# Designing a minibinder for flavoredoxin

The target is flavoredoxin from an unclassified Actinomycetota bacterium, possibly a single domain of the protein.

Target sequence: MKIERKPSTALLPAPVVLLSVAGLDKDKSNIITLAWAGTVCSDPPMLSVAIRPTRHSHRLVDAAREFVVNVPRADQLTEVDLAGVWSGAEHDKFAELGFTATPASRVAAPLIEECPINIECVVRHQLALGAHDLYLAEIVAVQYDEDVLDARGRVQTRELAPVAYMEGEYWSLGRRIGIYGGAAKASGRR

Starting binder sequence: MSERDRRILERAEAFVERALEQAKAKSPKTRRRVKRRSKRYLRYLRARIAKGDPNLDRLFDARAR

A model of the two together, with the target as the first chain:
């Protein structure tokens, strides 16, 4: 039996990311934790992030039109939570969270060096939706820590330890339970 | 090269210098990685300067210099 609920944001889980963006004028570069992010296109490679217009980082992204999406490890949870709760107007988040700002390769925004994946993004479209603005961004470079790549340069997904968000809670991943296409191959339904 | 262009490059070079200094405390691999990436970063900024990007000089932590 199903129970009908009001329209609500029920797409769970969401990935947890740290968005870093260049400072504007006298503002320092900032970090914000986002969970409403997703891959939206493979060619050109694109992702989306949704940011409330009331957040300090929203003003910085509007001006810069560039940012980095940093994928944290689960052992960075304290920094992830504080980066989401704090305002960049009141905190120097790189300094206070012990994150190292380093140069990107194709954007002016800094990387968070301590994150195993850094995704350099240029805004292509922006939509005002209501409580959030949606930024659609082209991925112009991706940096990986060498520790998460194998000798052949493939991503070792077990080394990532990403964070998921649902219902006000942060979750680590459990065990891998399958590979894309594996059920079709095993069942003979190719 | 304009005074604006000079200021942009000075801020970018100062940022690179800070990043390389911080990388000394980590590992030789991290230092090499930051150095390689910093070369691409400076090339990228020079290209934006050549195109006359009107807001570029506002995008750095000016006080970090």
């Amino acid at each position: 039996m199903k129970i009908e609920r009001k329209p609500s944001t029920a797409l769970l889980p969401a990935p947890v990311v740290l968005l870093s963006v260049a400072g504007l004028d006298k503002d320092k570069s900032n970090i914000i934790t986002l969970a409403w992010a997703g891959t939206v296109c493979s060619d050109p490679p694109m992702l989306s992030v949704a940011i409330r217009p009331t957040r300090h980082s929203h003003r910085l992204v509007d001006a810069a039109r560039e940012f980095v999406v940093n994928v944290p490890r689960a052992d960075q949870l304290t920094e992830v939570d504080l980066a989401g709760v704090w305002s960049g107007a009141e905190h120097d988040k790189f300094a206070e969270l012990g994150f190292t700002a380093t140069p990107a390769s194709r954007v002016a925004a800094p990387l968070i060096e301590e994150c195993p994946i850094n995704i350099e993004c240029v805004v292509r479209h922006q939509l005002a939706l209501g409580a959030h603005d949606l930024y659609l961004a082209e991925i112009v470079a991706v940096q990986y820590d060498e520790d998460v790549l194998d000798a052949r340069g493939r991503v070792q997904t077990r080394e990532l330890a990403p964070v998921a968000y649902m219902e006000g809670e942060y979750w680590s991943l459990g065990r891998r339970i399958g590979i894309y296409g594996g059920a079709a191959k095993a069942s003979g339904r190719r | 090269m304009s005074e604006r262009d000079r200021r942009i490059l000075e801020r970018a070079e100062a940022f690179v210098e800070r990043a390389l200094e911080q990388a000394k405390a980590k590992s030789p691999k991290t230092r090499r990685r930051v150095k390689r990436r910093s070369k691409r970063y400076l090339r990228y900024l020079r290209a934006r300067i050549a195109k006359g990007d009107p807001n570029l000089d506002r995008l750095f932590d000016a006080r970090a210099r």

All structures and binding outcomes described here are computed predictions, not measurements.

## Step 1: R40->Q

What happens when R40, in the binder's second helix, becomes an uncharged glutamine?

Result: Predicted binding is essentially unchanged. Both side chains rest against the target's S105, which suggests that this contact does not need a positive charge. The starting design remains the current lead.

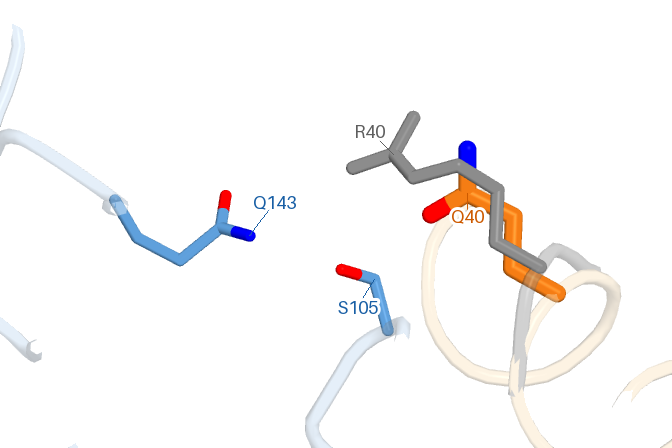
R40->Q beside target S105 and Q143, with the old side chain in gray, the new one in orange and target residues in blue. Dashes in these pictures mark polar contacts in a single prediction; the discussion ignores those that don't recur across predictions.

## Step 2: F15->L

Can leucine stand in for F15 in the first helix?

Result: The variant is predicted to bind far worse. F15 lies against A101, T102, P103 and P110 in a target loop, whereas with leucine the binder has no reliable placement. Leucine is also hydrophobic, but it probably cannot cover this patch as a broad, flat ring does. F15 stays.

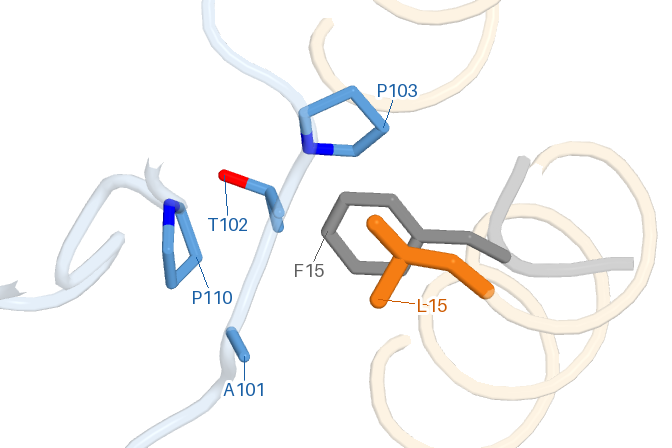
F15->L with target A101, T102, P103 and P110.

## Step 3: R65->H

Does it matter if the binder's last residue becomes histidine?

Result: The mutation is predicted to boost binding. Neither R65 nor H65 makes lasting contact with the target, so the contacts do not explain the gain. The H65 design becomes the current lead.

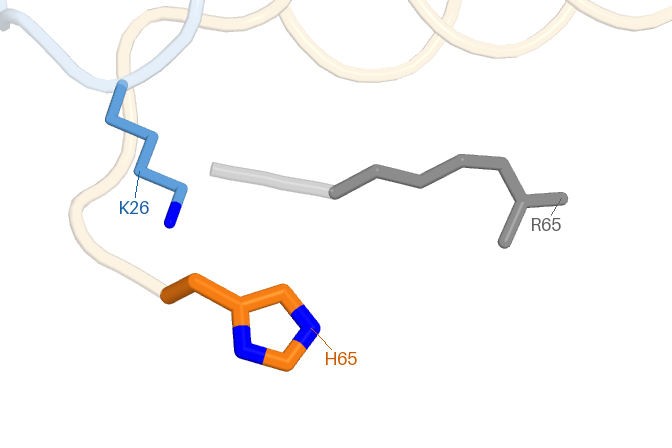
R65->H near target K26, with the old binder laid onto the new pose.

## Step 4: F15->S

How does a small, polar serine fare at position 15?

Result: Predicted binding is much weaker. The phenyl ring's contacts with target A101, T102, P103 and P110 give way to an uncertain binding arrangement. Serine offers little nonpolar surface and probably leaves the patch uncovered. The current lead keeps F15.

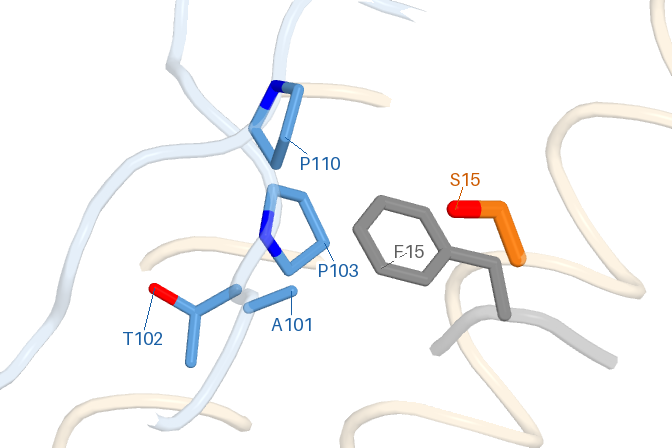
F15->S with target A101, T102, P103 and P110.

## Step 5: K29->E and R33->L

What if two positive residues in the second helix are replaced, one by an acid and one by leucine?

Result: Together, the mutations are predicted to diminish binding sharply. In the current lead, K29 touches the target's E146 and R33 forms a salt bridge with its E113. The variant cannot be docked with confidence. Leucine cannot make that bridge, and glutamate may be repelled by this acidic region, but their effects cannot be separated here. Neither is kept.

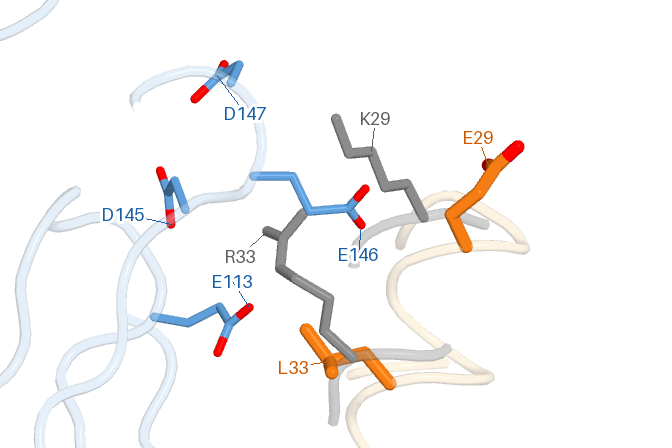
R33->L and K29->E with target E113, D145, E146 and D147.

## Step 6: Y41->L

Can leucine take over from Y41 in the second helix?

Result: This design is predicted to bind much worse. Y41 lies against the target's P103 and A104, while the leucine variant settles into no dependable pose. Aromatic rings often pack well on proline, and a shorter, branched side chain may fit here poorly. The mutation is discarded.

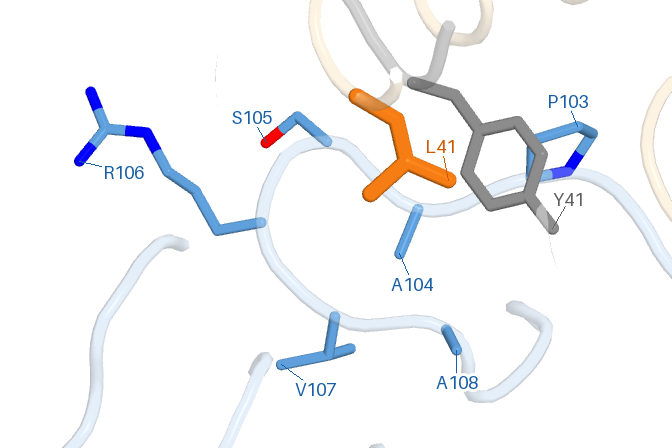
Y41->L with the target loop from P103 to A108.

## Step 7: Q22->A and Y41->F

What comes of shortening Q22 in the first helix while removing the hydroxyl from Y41?

Result: Predicted binding is stronger. Q22 packs against the target's T100, which A22 only grazes, and F41 preserves the tyrosine's contacts with target P103 and A104. Set beside step 6, this suggests that position 41 needs its ring but not its hydroxyl. Neither mutation can be credited alone, and both enter the current lead.

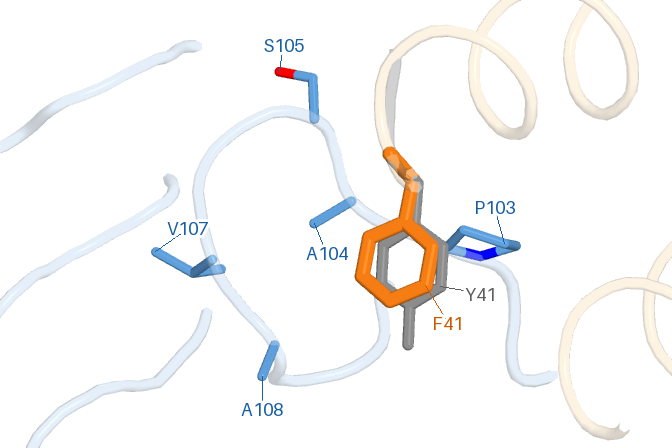
Y41->F with target P103, A104, S105, V107 and A108.

## Step 8: A19->Q

What does a longer, polar side chain do at position 19 in the first helix?

Result: Glutamine is predicted to diminish binding greatly. A19 sits against the target's T102 and P103, and with Q19 no convincing pose emerges. The helix probably approaches the loop too closely to accommodate the extra atoms. A19 is retained.

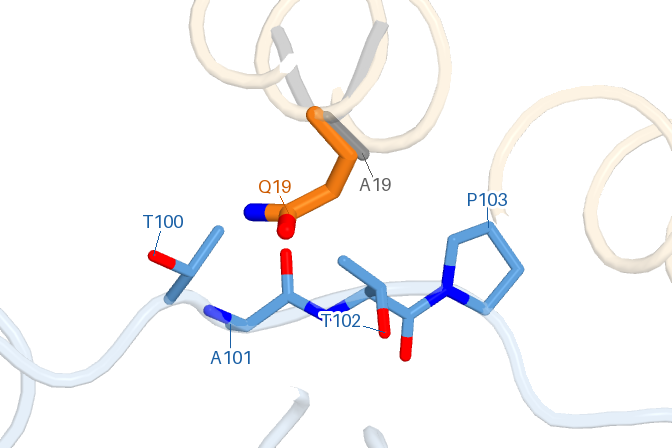
A19->Q near target T100 to P103, with the variant laid onto the earlier design's pose.

## Step 9: S38->L

How does the binder respond to leucine in place of S38 in the second helix?

Result: It is predicted to bind far worse. S38 only brushes the target's P103, yet the leucine variant has no well-defined position on the target. So faint a contact does not account for the loss, though a branched, hydrophobic side chain may disturb nearby packing. The current lead is unchanged.

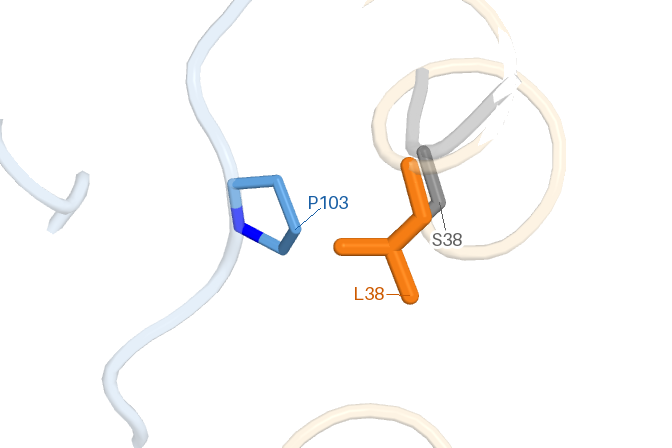
S38->L near target P103, with the variant laid onto the earlier design's pose.

## Step 10: V34->F

What follows when V34, also in the second helix, grows into phenylalanine?

Result: Predicted binding is far weaker. F34 touches the target's T102 just as valine does, but the binder's A19 loses target P103 and its T30 loses target E113. The ring may act as a wedge, holding neighboring residues off the surface. V34 stays.

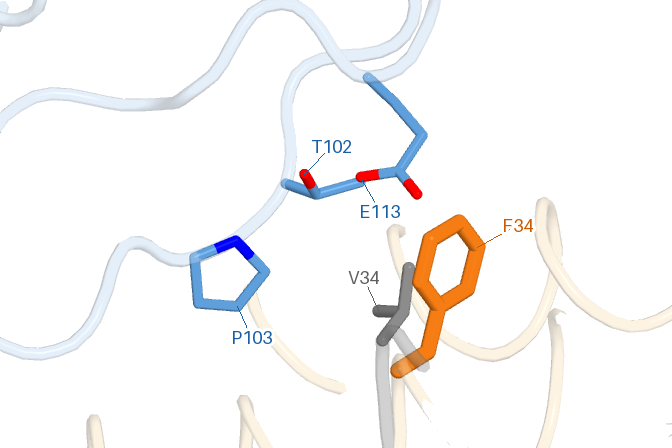
V34->F with target T102, P103 and E113.

## Step 11: F15->H

Can a different ring, histidine, do the work of F15?

Result: The swap is predicted to diminish binding substantially. H15 still meets target A101, T102 and P103 but misses P110, and the binder's R37 loses contact with target S105. Taken with the leucine and serine variants, this suggests that the patch favors a side chain that is large, flat and nonpolar all at once. F15 remains in the current lead.

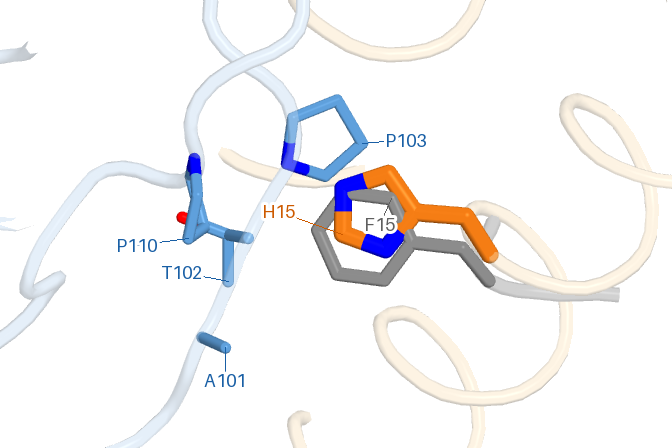
F15->H with target A101, T102, P103 and P110.

## Step 12: N55->M

What is the effect of methionine in place of N55 in the third helix?

Result: The new design is predicted to bind better. N55 has no consistent partner on the target, whereas M55 packs against its L24, a natural match for a flexible, nonpolar side chain. The binder's R58 also gains contacts with target L24 and D25, including a hydrogen bond between its backbone and that of D25, while its L59 leaves target A64. Methionine appears to help seat the third helix on this second loop. This design becomes the current lead.

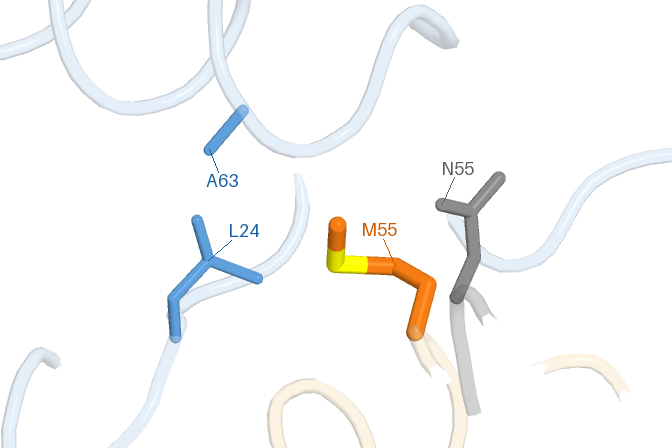
N55->M with target L24 and A63, with the old binder laid onto the new pose.

## Step 13: R37->Y and Y44->R

What if an arginine and a tyrosine in the second helix trade places?

Result: Predicted binding is weaker. R37 hydrogen-bonds to target T102 and the backbone of P103, forms a salt bridge with E113, and packs against A104, S105, L111 and Q143. Y37 keeps part of that packing and hydrogen-bonds to Q143, but gives up the original polar links. Y44 hydrogen-bonds to target E66 and lies against R106 and V107, while R44 keeps only R106, bringing two positive charges together.

Elsewhere, the binder's K29 and R33 lose salt bridges to target D147 and D145, and new contacts from its R11, F15 and R40 apparently do not compensate. This step alone cannot apportion the loss, and neither mutation is kept.

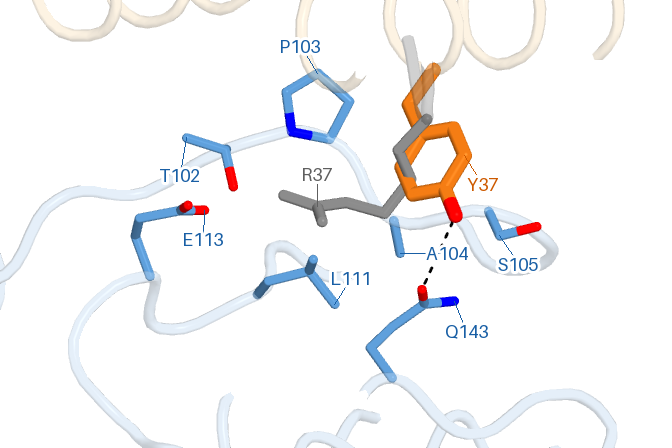
R37->Y with target T102 to S105, L111, E113 and Q143.

## Step 14: S38->K

How does lysine fare at position 38?

Result: The variant is predicted to bind about as well as the current lead. S38 grazes the target's P103, and K38 has no stable target contact. Nearby gains and losses seem to cancel: the binder's Y44 adds a hydrogen bond to the backbone of target A108, for example, while its A19 loses target P103. Size alone therefore cannot explain step 9, and flexible lysine may turn toward water in a way leucine does not. S38 is retained.

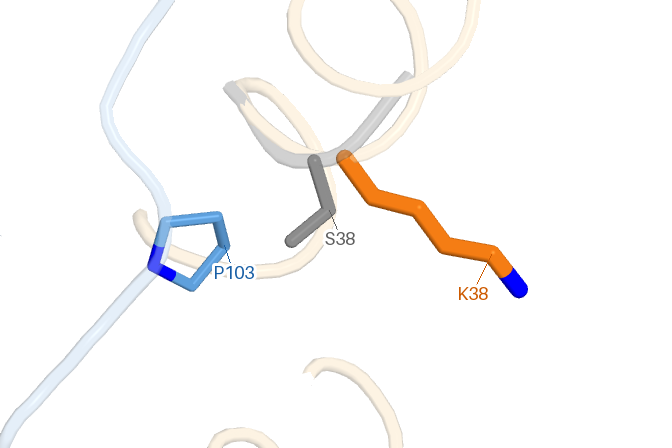
S38->K near target P103.

## Step 15: R37->Y

What does tyrosine at position 37 do when Y44 is left in place?

Result: On its own, it is predicted to diminish binding severely. Y37 again hydrogen-bonds to target Q143 but loses arginine's links to T102, the P103 backbone and E113. The binder shifts, its R7 and R11 finding target D25 while its K29 and R33 lose their bridges to target D147 and D145. R37 thus appears to hold the helix in position. Since the pair in step 13 fares less badly, that loss cannot be pinned on Y44->R. The current lead stands.

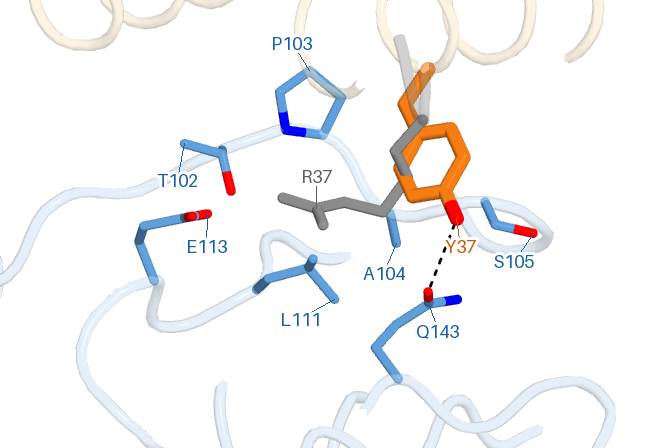
R37->Y with target T102 to S105, L111, E113 and Q143.

## What this target wants

The best design is the one from step 12, carrying Q22->A, Y41->F, N55->M and R65->H. It is predicted to bind far better than the starting design, with a confidently modelled interface.

Final binder sequence: MSERDRRILERAEAFVERALEAAKAKSPKTRRRVKRRSKRFLRYLRARIAKGDPMLDRLFDARAH

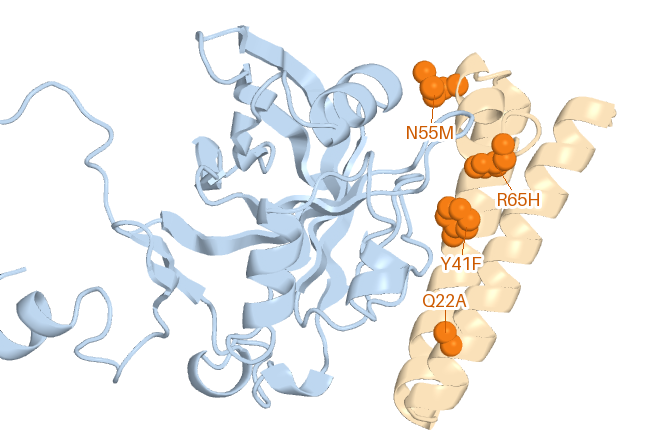
The final complex, with the target in pale blue, the binder in pale orange and side chains that differ from the start as orange spheres.

The predictions favor a close fit around the target's A101 to A104 loop. On the binder, that means phenylalanine at 15, an aromatic ring at 41, and compact side chains at 19 and 34. Methionine at 55 extends the interface to target L24, joined there by the binder's R58 and L59.

They also favor positive charges facing the target's acidic residues. Binder R37 has the clearest support, combining hydrogen bonds with a salt bridge to target E113. Binder K29 and R33, changed only as a pair, meet target E113, D145 and D147. The binder's K26 pairs with target E114, and its Y44 and R48 with target E66, though none of these three is varied alone.

Positions 40 and 38 tolerate glutamine and lysine, respectively. The predictions argue against smaller or more polar residues at 15, extra bulk at 19 or 34, leucine at 38 or 41, tyrosine at 37, and removing the positive charges at 29 and 33 together.